A phenylalanine on a β-strand, with a second one in the loop just beyond it, marked the binding site on initiation factor 2B from Marinobacter. The target chain, possibly a single domain of that protein, was: MGTPEPDFPARKIVETVRTDNQSGAAQLATRALTLLRQWLAAGEVSPDTLKKLLNDLAGARPSMVPLANAMERVRQSLIGSQDGASAAEQALPVVDSVLEQIASANHRVAEIATTRIPERARIFTHSRSSQVLAVFRLLVKQGRNFSVICTQGSPGNEGFTLARELDELGVPVTVITDAQMGLFVPKADLVLCGCDTWLADGHFLNKAGSYPLALLARAEAKPFWVLADSFKDSTASHNEVTLEEMATNQLGAPAGQHITVRNLFFEPVPVQLISGRISEQGVFSFPAEPGQ

The starting design was a 90-residue minibinder: AEYRLEVIRSDGTRLTGETDDEEVILAVVAAASSDDGLRARLELDADDDEFLALARRAARSSRSSGSSFFSRFSSSSRRAARSFLAALRR

Modelled complex:
């Protein structure tokens, strides 16, 4: 053992976050903060070790912007920490504050979104967003009547998971193939989606299909609101991102010498095609420029 | 207090925002004021003349001091302001 590696437990935390294939981006940020909190509570921590861990966590999953944003908020809040207190004593309240900021943001976005949903609304959604589901749960808790049209979200079919969750809540839900958007968006009162990443250049990333959905909603004069808390903000432009490609066997496509199969999960959407963004920082409405 | 904010480009294109986050409002006003193609308007409840005066001061300071004034806002508020204004890009 010689000189102990003082960041050995920290390496396990970073590896846990790096290899987590089950959490969405917001859940992963919460999990990373929870692990960081446990690590701070368990022992003596040097300021240099904490700084290194925050940097390593921020970079552990480059495609998961909320993780990096959560770690940066911890780092920013520790600037100017007093030398007389231990790093753990100074950092624990900050970590708890950022955990609360995440939870408060999710709840605040849902509260604001429910005020924009009319009674007996027919809500169209694409993909499965935990934030959109939070809106549906809050509408149910409020005793509101509404129904949902959701796409299957091919090839991952996360819309089937959403449909089961809505059925358990007693919410009427119609599940369609993604290609049926043209038939069913005109039957909706509004479109409501989440967001993977809100980019710096007037685009956002969401599940493939979101771009044609935005065009279609605009053509049908349907409001399209995107739920995106401030943890979703990225400094990147849409031309700087690498779009994640998922396992191509999910499509069940034929194999052949001249067959290439592609499975890009996310796509950029220009914000000019949507009605606006709902975040915990406010409701931001975008200019309408239909069909030019 | 809930505030209504407009940012208007010289061709008449506009964004609107509704927020109770005062730092985000000040950051947007500052960022818009440092861009000569943009104009910010702020609509307040009647009892918030003091905040309106602060926002006007932020606008004047941003025009005269540029990027150094904008850096006084938190990273989160600066990102909110920039992401909001990016919707006016072509």
């Amino acid at each position: 053992m010689g000189t102990p590696e003082p960041d050995f437990p920290a390496r396990k935390i970073v590896e846990t976050v790096r290899t987590d294939n089950q959490s969405g981006a917001a859940q992963l940020a919460t999990r990373a903060l929870t692990l960081l909190r446990q690590w701070l509570a368990a022992g003596e921590v040097s300021p240099d070790t904490l700084k290194k861990l925050l940097n390593d966590l921020a970079g552990a999953r480059p495609s998961m912007v909320p993780l990096a944003n959560a770690m940066e908020r911890v780092r920013q809040s520790l600037i100017g920490s007093q030398d007389g207190a231990s790093a753990a004593e100074q950092a624990l309240p900050v970590v708890d504050s950022v955990l609360e900021q995440i939870a408060s943001a999710n709840h605040r976005v849902a509260e604001i979104a429910t005020t924009r949903i009319p009674e007996r609304a027919r809500i169209f959604t694409h993909s499965r967003s935990s934030q959109v589901l939070a809106v549906f749960r809050l509408l149910v808790k409020q005793g509101r009547n509404f129904s949902v049209i959701c796409t299957q979200g091919s090839p991952g079919n996360e819309g089937f998971t959403l449909a089961r969750e809505l059925d358990e809540l007693g919410v009427p839900v119609t599940v369609i193939t993604d290609a049926q958007m043209g038939l069913f968006v005109p039957k909706a009162d509004l479109v409501l989606c989440g967001c993977d990443t809100w980019l710096a250049d007037g685009h956002f990333l969401n599940k493939a299909g979101s771009y044609p959905l935005a065009l279609l909603a605009r053509a049908e004069a349907k409001p399209f609101w995107v739920l995106a808390d401030s943890f979703k903000d990225s400094t990147a432009s849409h031309n700087e991102v690498t779009l994640e490609e998922m396992a191509t066997n999910q499509l069940g496509a034929p194999a052949g010498q001249h067959i290439t199969v592609r499975n890009l999960f996310f796509e950029p959407v220009p914000v000019q095609l949507i009605s606006g963004r709902i975040s915990e920082q406010g409701v931001f409405s975008f200019p309408a420029e239909p069909g030019q | 207090a809930e505030y209504r904010l407009e940012v208007i480009r010289s061709d008449g294109t506009r964004l609107t925002g509704e927020t109770d986050d005062e730092e985000v409002i000040l950051a947007v006003v500052a960022a818009a004021s440092s861009d000569d193609g943009l104009r910010a308007r702020l609509e307040l409840d009647a009892d918030d003349d003091e905040f309106l005066a602060l926002a006007r001061r932020a606008a004047r300071s941003s025009r005269s001091s540029g990027s150094s004034f904008f850096s006084r806002f938190s990273s989160s508020s600066r990102r909110a302001a920039r992401s909001f204004l990016a919707a006016l890009r072509r």

No binding was measured; every structure and outcome described here came from computational prediction.

In the starting model, the binder's second strand paired with the target strand that carries Phe284, through backbone hydrogen bonds from binder Thr16 to target Ser285 and from binder Glu18 to target Val283. The binder's first and fourth helices also reached the site, which included Phe286 and Pro287 on the target. Each design was made from the current lead, initially this starting sequence, and compared with it.

The first design changed alanine 86 to proline in the binder's fourth helix, where the alanine rested against target Asp201. It underperformed badly in silico, and no reliable bound arrangement emerged. Proline lacks the amide hydrogen that a helix uses for its internal bonding, so it probably distorted a segment that lay directly on the target.

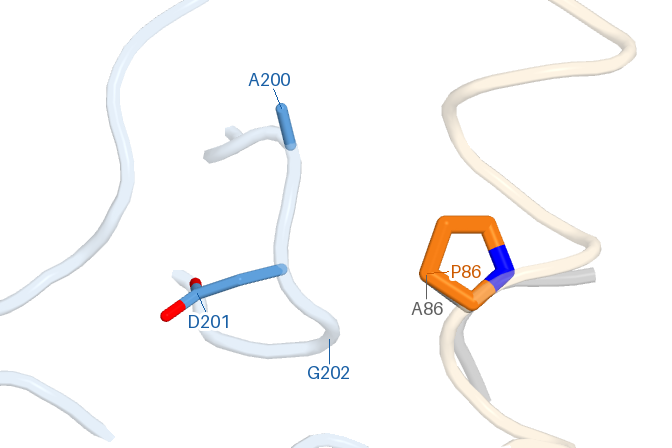
Alanine 86 to proline near target Ala200, Asp201 and Gly202, with the old side chain in gray, the new one in orange and target residues in blue. The close-ups each come from a single predicted structure, whose polar contacts are dashed; some don't hold up in repeat predictions, and the text doesn't count them.

Arginine 56 to glutamate reversed a charge in the binder's second helix, at a position with no lasting contact with the target. By the score, the two designs were about level. The glutamate made no steady contact either, and the site was presumably too distant for its charge to matter.

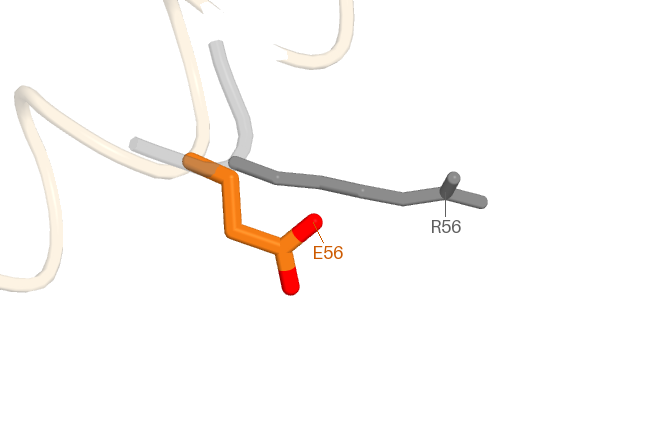
Arginine 56 to glutamate, with no target residue close enough to be drawn.

Serine 76 to histidine replaced a fourth-helix residue that hydrogen-bonded to target Gln281. The modelled interaction was essentially unchanged. The histidine lay against target Arg73 instead, which suggested that the serine's bond was dispensable or that the new contact made up for it.

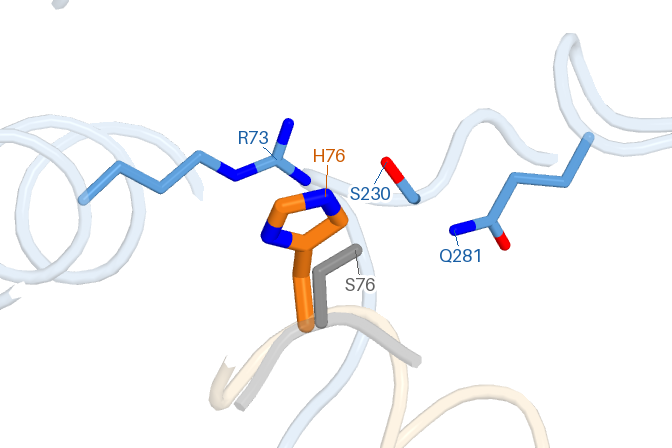
Serine 76 to histidine, with target Arg73, Ser230 and Gln281.

On the pairing strand, the next design took glutamate 18 to leucine. Besides its backbone bond to target Val283, the glutamate formed a salt bridge with target Arg116. The design performed much like the current lead in silico. Leucine kept the backbone bond and gave up the salt bridge, apparently at little cost. Exposed ion pairs often contribute little, because water solvates the separated charges well.

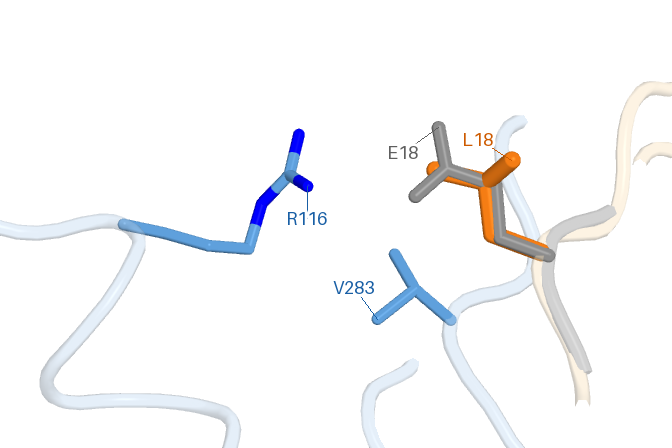
Glutamate 18 to leucine beside target Arg116 and Val283.

Glutamate 18 to arginine put a positive side chain in place of that same partner of target Arg116. The modelled interaction became much weaker, and the binder could not be placed with confidence. Since a neutral leucine had been tolerated, the likely cause was repulsion from Arg116. Removing an attraction and introducing a like charge can have very different costs.

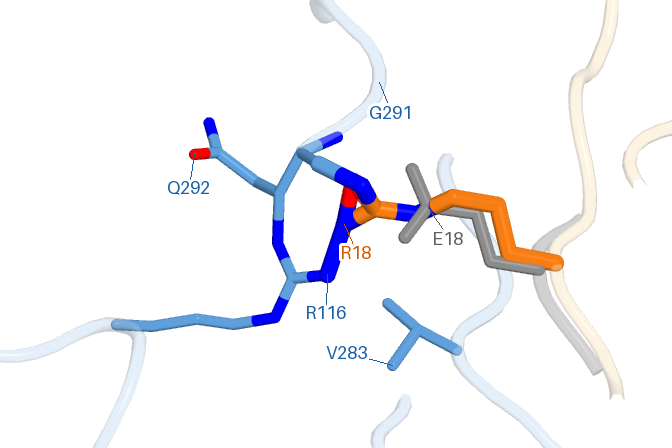
Arginine in place of glutamate 18, with target Arg116, Val283, Gly291 and Gln292.

Near the binder's C-terminus, a design changed arginine 89 to tyrosine. This loop arginine hydrogen-bonded to the backbone of target Ala200, while its own backbone bonded to target Gln272. The result was far inferior by the score, with no dependable model of the complex. A rigid aromatic ring may have been unable to replace the long, flexible hydrogen-bond donor that reached the Ala200 loop.

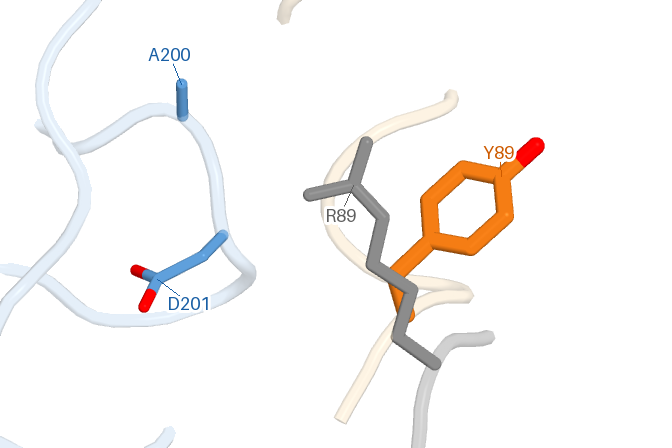
Arginine 89 to tyrosine next to target Ala200 and Asp201.

Arginine 14 to proline altered the binder's second strand at a residue that only grazed target Pro287. The design fell far short of the current lead in silico, and its placement was uncertain. Proline can disrupt a strand, but this design could not separate that effect from the loss of the arginine itself.

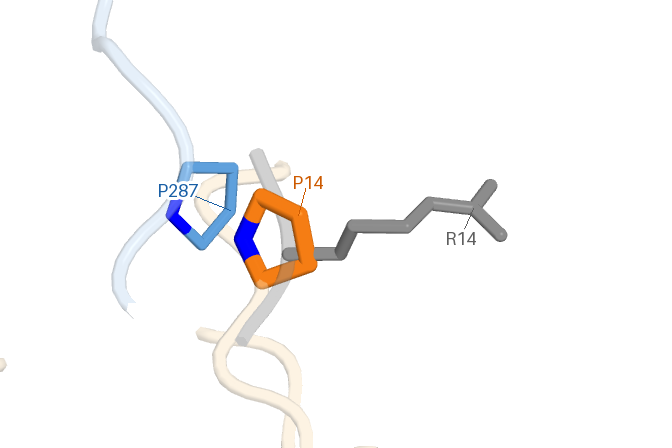
Arginine 14 to proline, with target Pro287.

Leucine 88 to methionine exchanged one hydrophobic residue for another in the fourth helix, where the leucine had no persistent target contact. The modelled interaction got weaker, and no convincing binding geometry was found. Interface contacts did not account for this; possibly the branched leucine helped to pack the helix against the rest of the binder.

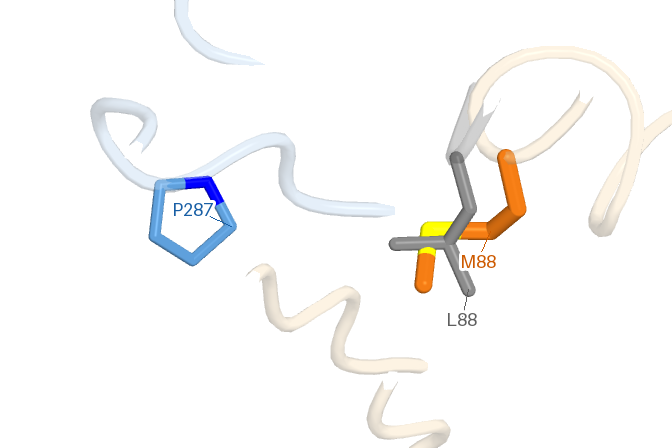
Leucine 88 to methionine near target Pro287.

Leucine 15 to phenylalanine enlarged a second-strand side chain that nestled against target Phe286 and Pro287. This design was inferior by the score. The ring still met Phe286 but not Pro287, and other contacts rearranged. Binder Val24 left target Gln281, Ala86 left target Asp201, and the backbone of Ala87 lost its bond to target Gln272. Binder Ser76 and Ala80 made new contacts with Gln281, while binder Arg79 approached the like-charged target Arg73. The larger ring may have fitted only by displacing the binder.

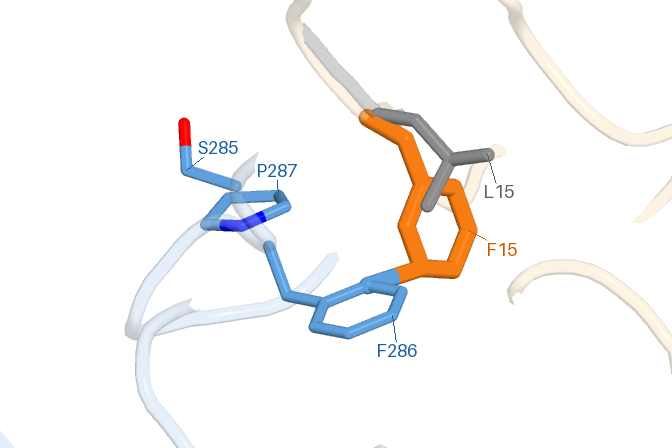
Leucine 15 to phenylalanine, with target Ser285, Phe286 and Pro287.

Arginine 14 to glutamine returned to the strand position that brushed target Pro287. It underperformed by a wide margin in silico and yielded no trustworthy complex. Glutamine is comfortable in a strand, so backbone disruption could not readily explain both substitutions here. Arginine's charge or length seemed to matter, perhaps within the binder, for reasons its slight target contact did not reveal.

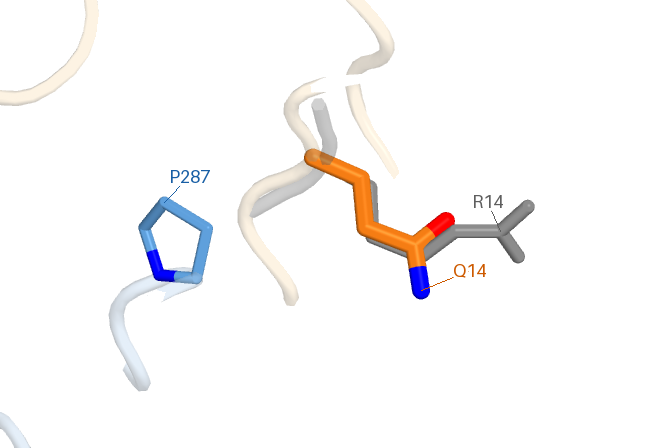
Glutamine in place of arginine 14, with target Pro287.

Phenylalanine 84 to glutamine removed a ring in the binder's fourth helix that pressed on target Phe284. Predicted binding weakened sharply, and the binder had no well-defined position. A polar amide is a poor partner for an aromatic surface, and the substitution probably dismantled part of the hydrophobic center of the interface.

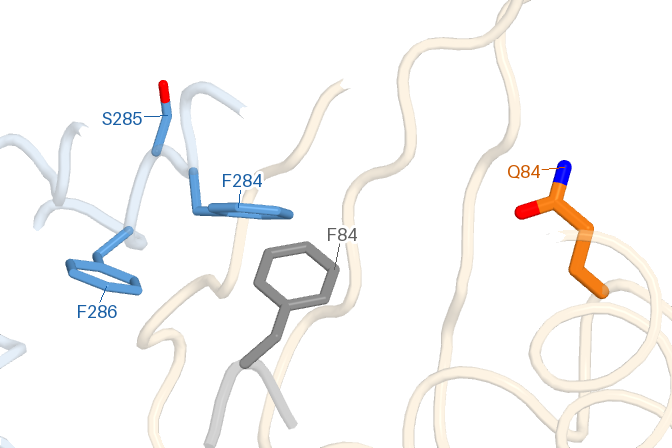
Phenylalanine 84 to glutamine, laid onto the earlier design's pose, with target Phe284, Ser285 and Phe286.

Arginine 89 to methionine offered a flexible, uncharged chain at the position that bonded to target Ala200 and Gln272. By the score it was greatly inferior, again without a credible docked structure. With tyrosine and methionine both faring poorly, shape alone seemed an unlikely explanation. Both lacked the guanidinium group, which could donate hydrogen bonds to the Ala200 backbone and complement the nearby acidic Asp201.

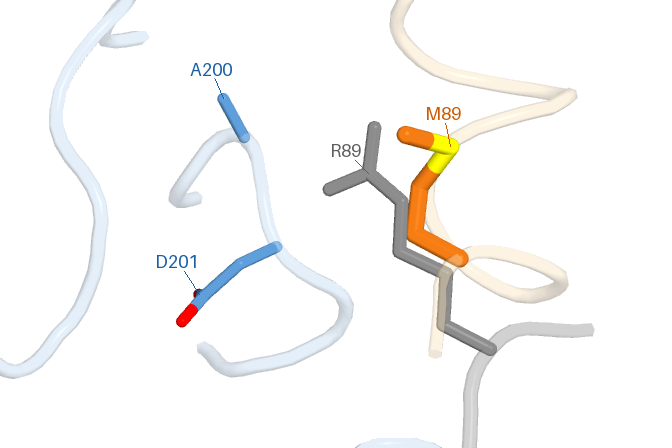
Arginine 89 to methionine beside target Ala200 and Asp201.

Threonine 19 to serine removed a methyl group from a second-strand residue that hydrogen-bonded to the backbone of target Gln281. The design outperformed the starting sequence in silico and became the current lead. Serine kept the bond, and the binder shifted. The backbone of binder Ser76 bonded to Gln281, and binder Arg79 settled against target Arg73 despite their like charges. Binder Leu15, Val24 and Ala86 drew away from target Pro287, Gln281 and Asp201, respectively. The smaller side chain may have let the strand seat more easily, although much of this rearrangement had also accompanied phenylalanine at position 15, so it did not explain the gain by itself.

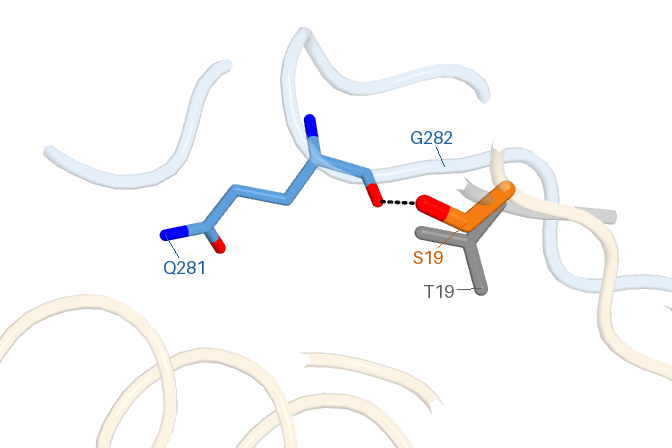
Threonine 19 to serine, with target Gln281 and Gly282.

With Ser19 carried forward, serine 75 to arginine lengthened a fourth-helix side chain that just reached target Gln76. The modelled interaction was neither clearly stronger nor weaker, and the substitution was not kept. Arginine lay along Gln76, but an added contact at the polar rim of the site apparently contributed little.

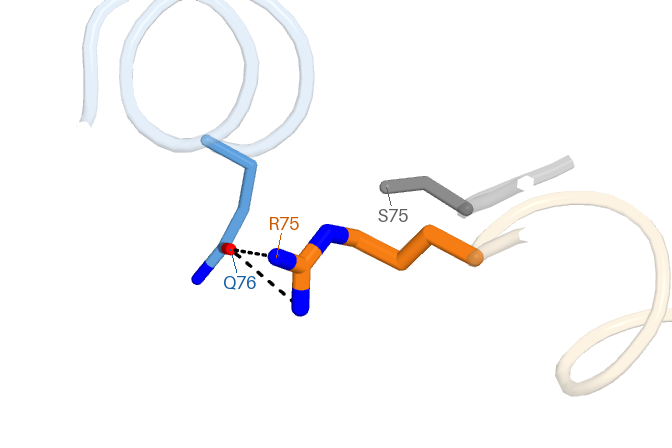
Serine 75 to arginine next to target Gln76.

Leucine 15 to arginine introduced a charge where the leucine of the current lead touched target Phe286. This design underperformed heavily in silico. Arginine still leaned on Phe286, but a hydrogen bond between binder Ser83 and target Asp233 disappeared. Together with the phenylalanine result, this suggested that the spot suited a medium-sized aliphatic residue, with extra bulk unwelcome and a partly buried charge more so.

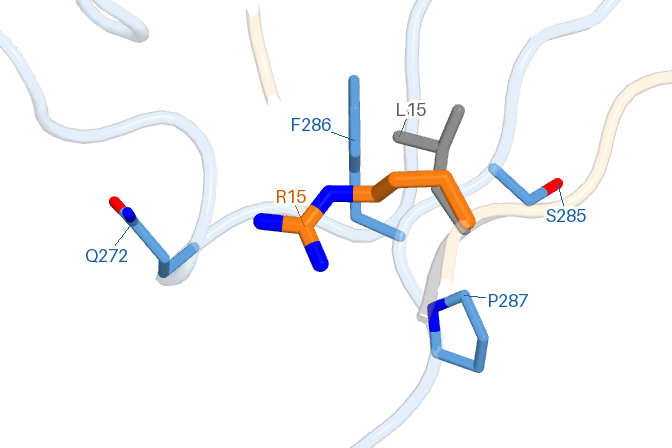
Leucine 15 to arginine, with target Gln272, Ser285, Phe286 and Pro287.

Glycine 17 to leucine added a side chain within the pairing strand, where the glycine made only faint contact with target Val283 and Phe284. The modelled interaction became much stronger, and the design took over as the current lead. The leucine packed against target Gly282 and Phe284, and the binder shifted again. Binder Val24 now met both Gln281 and Phe284 on the target, and binder Thr13 regained target Pro287. Binder Arg79 moved away from target Arg73, and the Ser76 backbone bond to Gln281 was lost. Leucine probably filled a gap over the aromatic ring, and replacing a flexible glycine may also have steadied the strand.

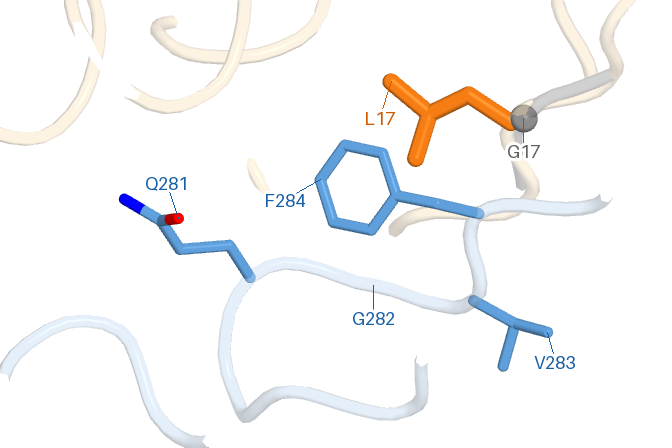
Glycine 17 to leucine, with target Gln281, Gly282, Val283 and Phe284.

The best design overall thus carried two substitutions, threonine 19 to serine and glycine 17 to leucine. It was far superior to the start by the score, and its interface was predicted with confidence. Its sequence was: AEYRLEVIRSDGTRLTLESDDEEVILAVVAAASSDDGLRARLELDADDDEFLALARRAARSSRSSGSSFFSRFSSSSRRAARSFLAALRR

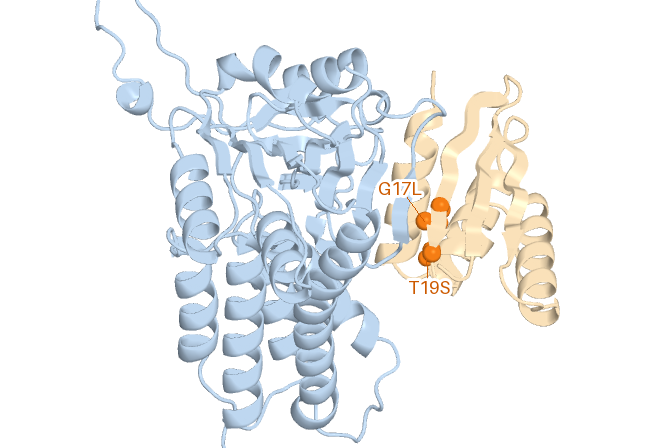
The whole final complex, with the target in pale blue, the binder in pale orange and the side chains that differ from the start as orange spheres.

Taken together, the predictions favored a binder that paired a strand with target Val283 and Ser285 and covered the neighboring phenylalanines with nonpolar side chains. Binder Leu17, Val24 and Phe84 gathered on target Phe284, while binder Leu15, Phe84 and Ala87 covered target Phe286. Leucine was preferred at both 15 and 17, and the aromatic ring over an amide at 84. At 19, a small hydroxyl-bearing residue suited the bond to the target's Gln281 backbone.

Polar contacts bordered this center in the final model, including salt bridges from binder Glu18 and Asp20 to target Arg116 and Arg108. Position 18 accepted an acidic residue or neutral leucine, and positions 56, 75 and 76 tolerated the substitutions tried. The predictions also favored retaining binder Arg14, Leu88 and Arg89, although none had a steady target contact in the final model. They argued against a positive charge facing target Arg116, a bulky or charged residue at binder position 15, a polar one at 84, and proline in the helix that lay on the target.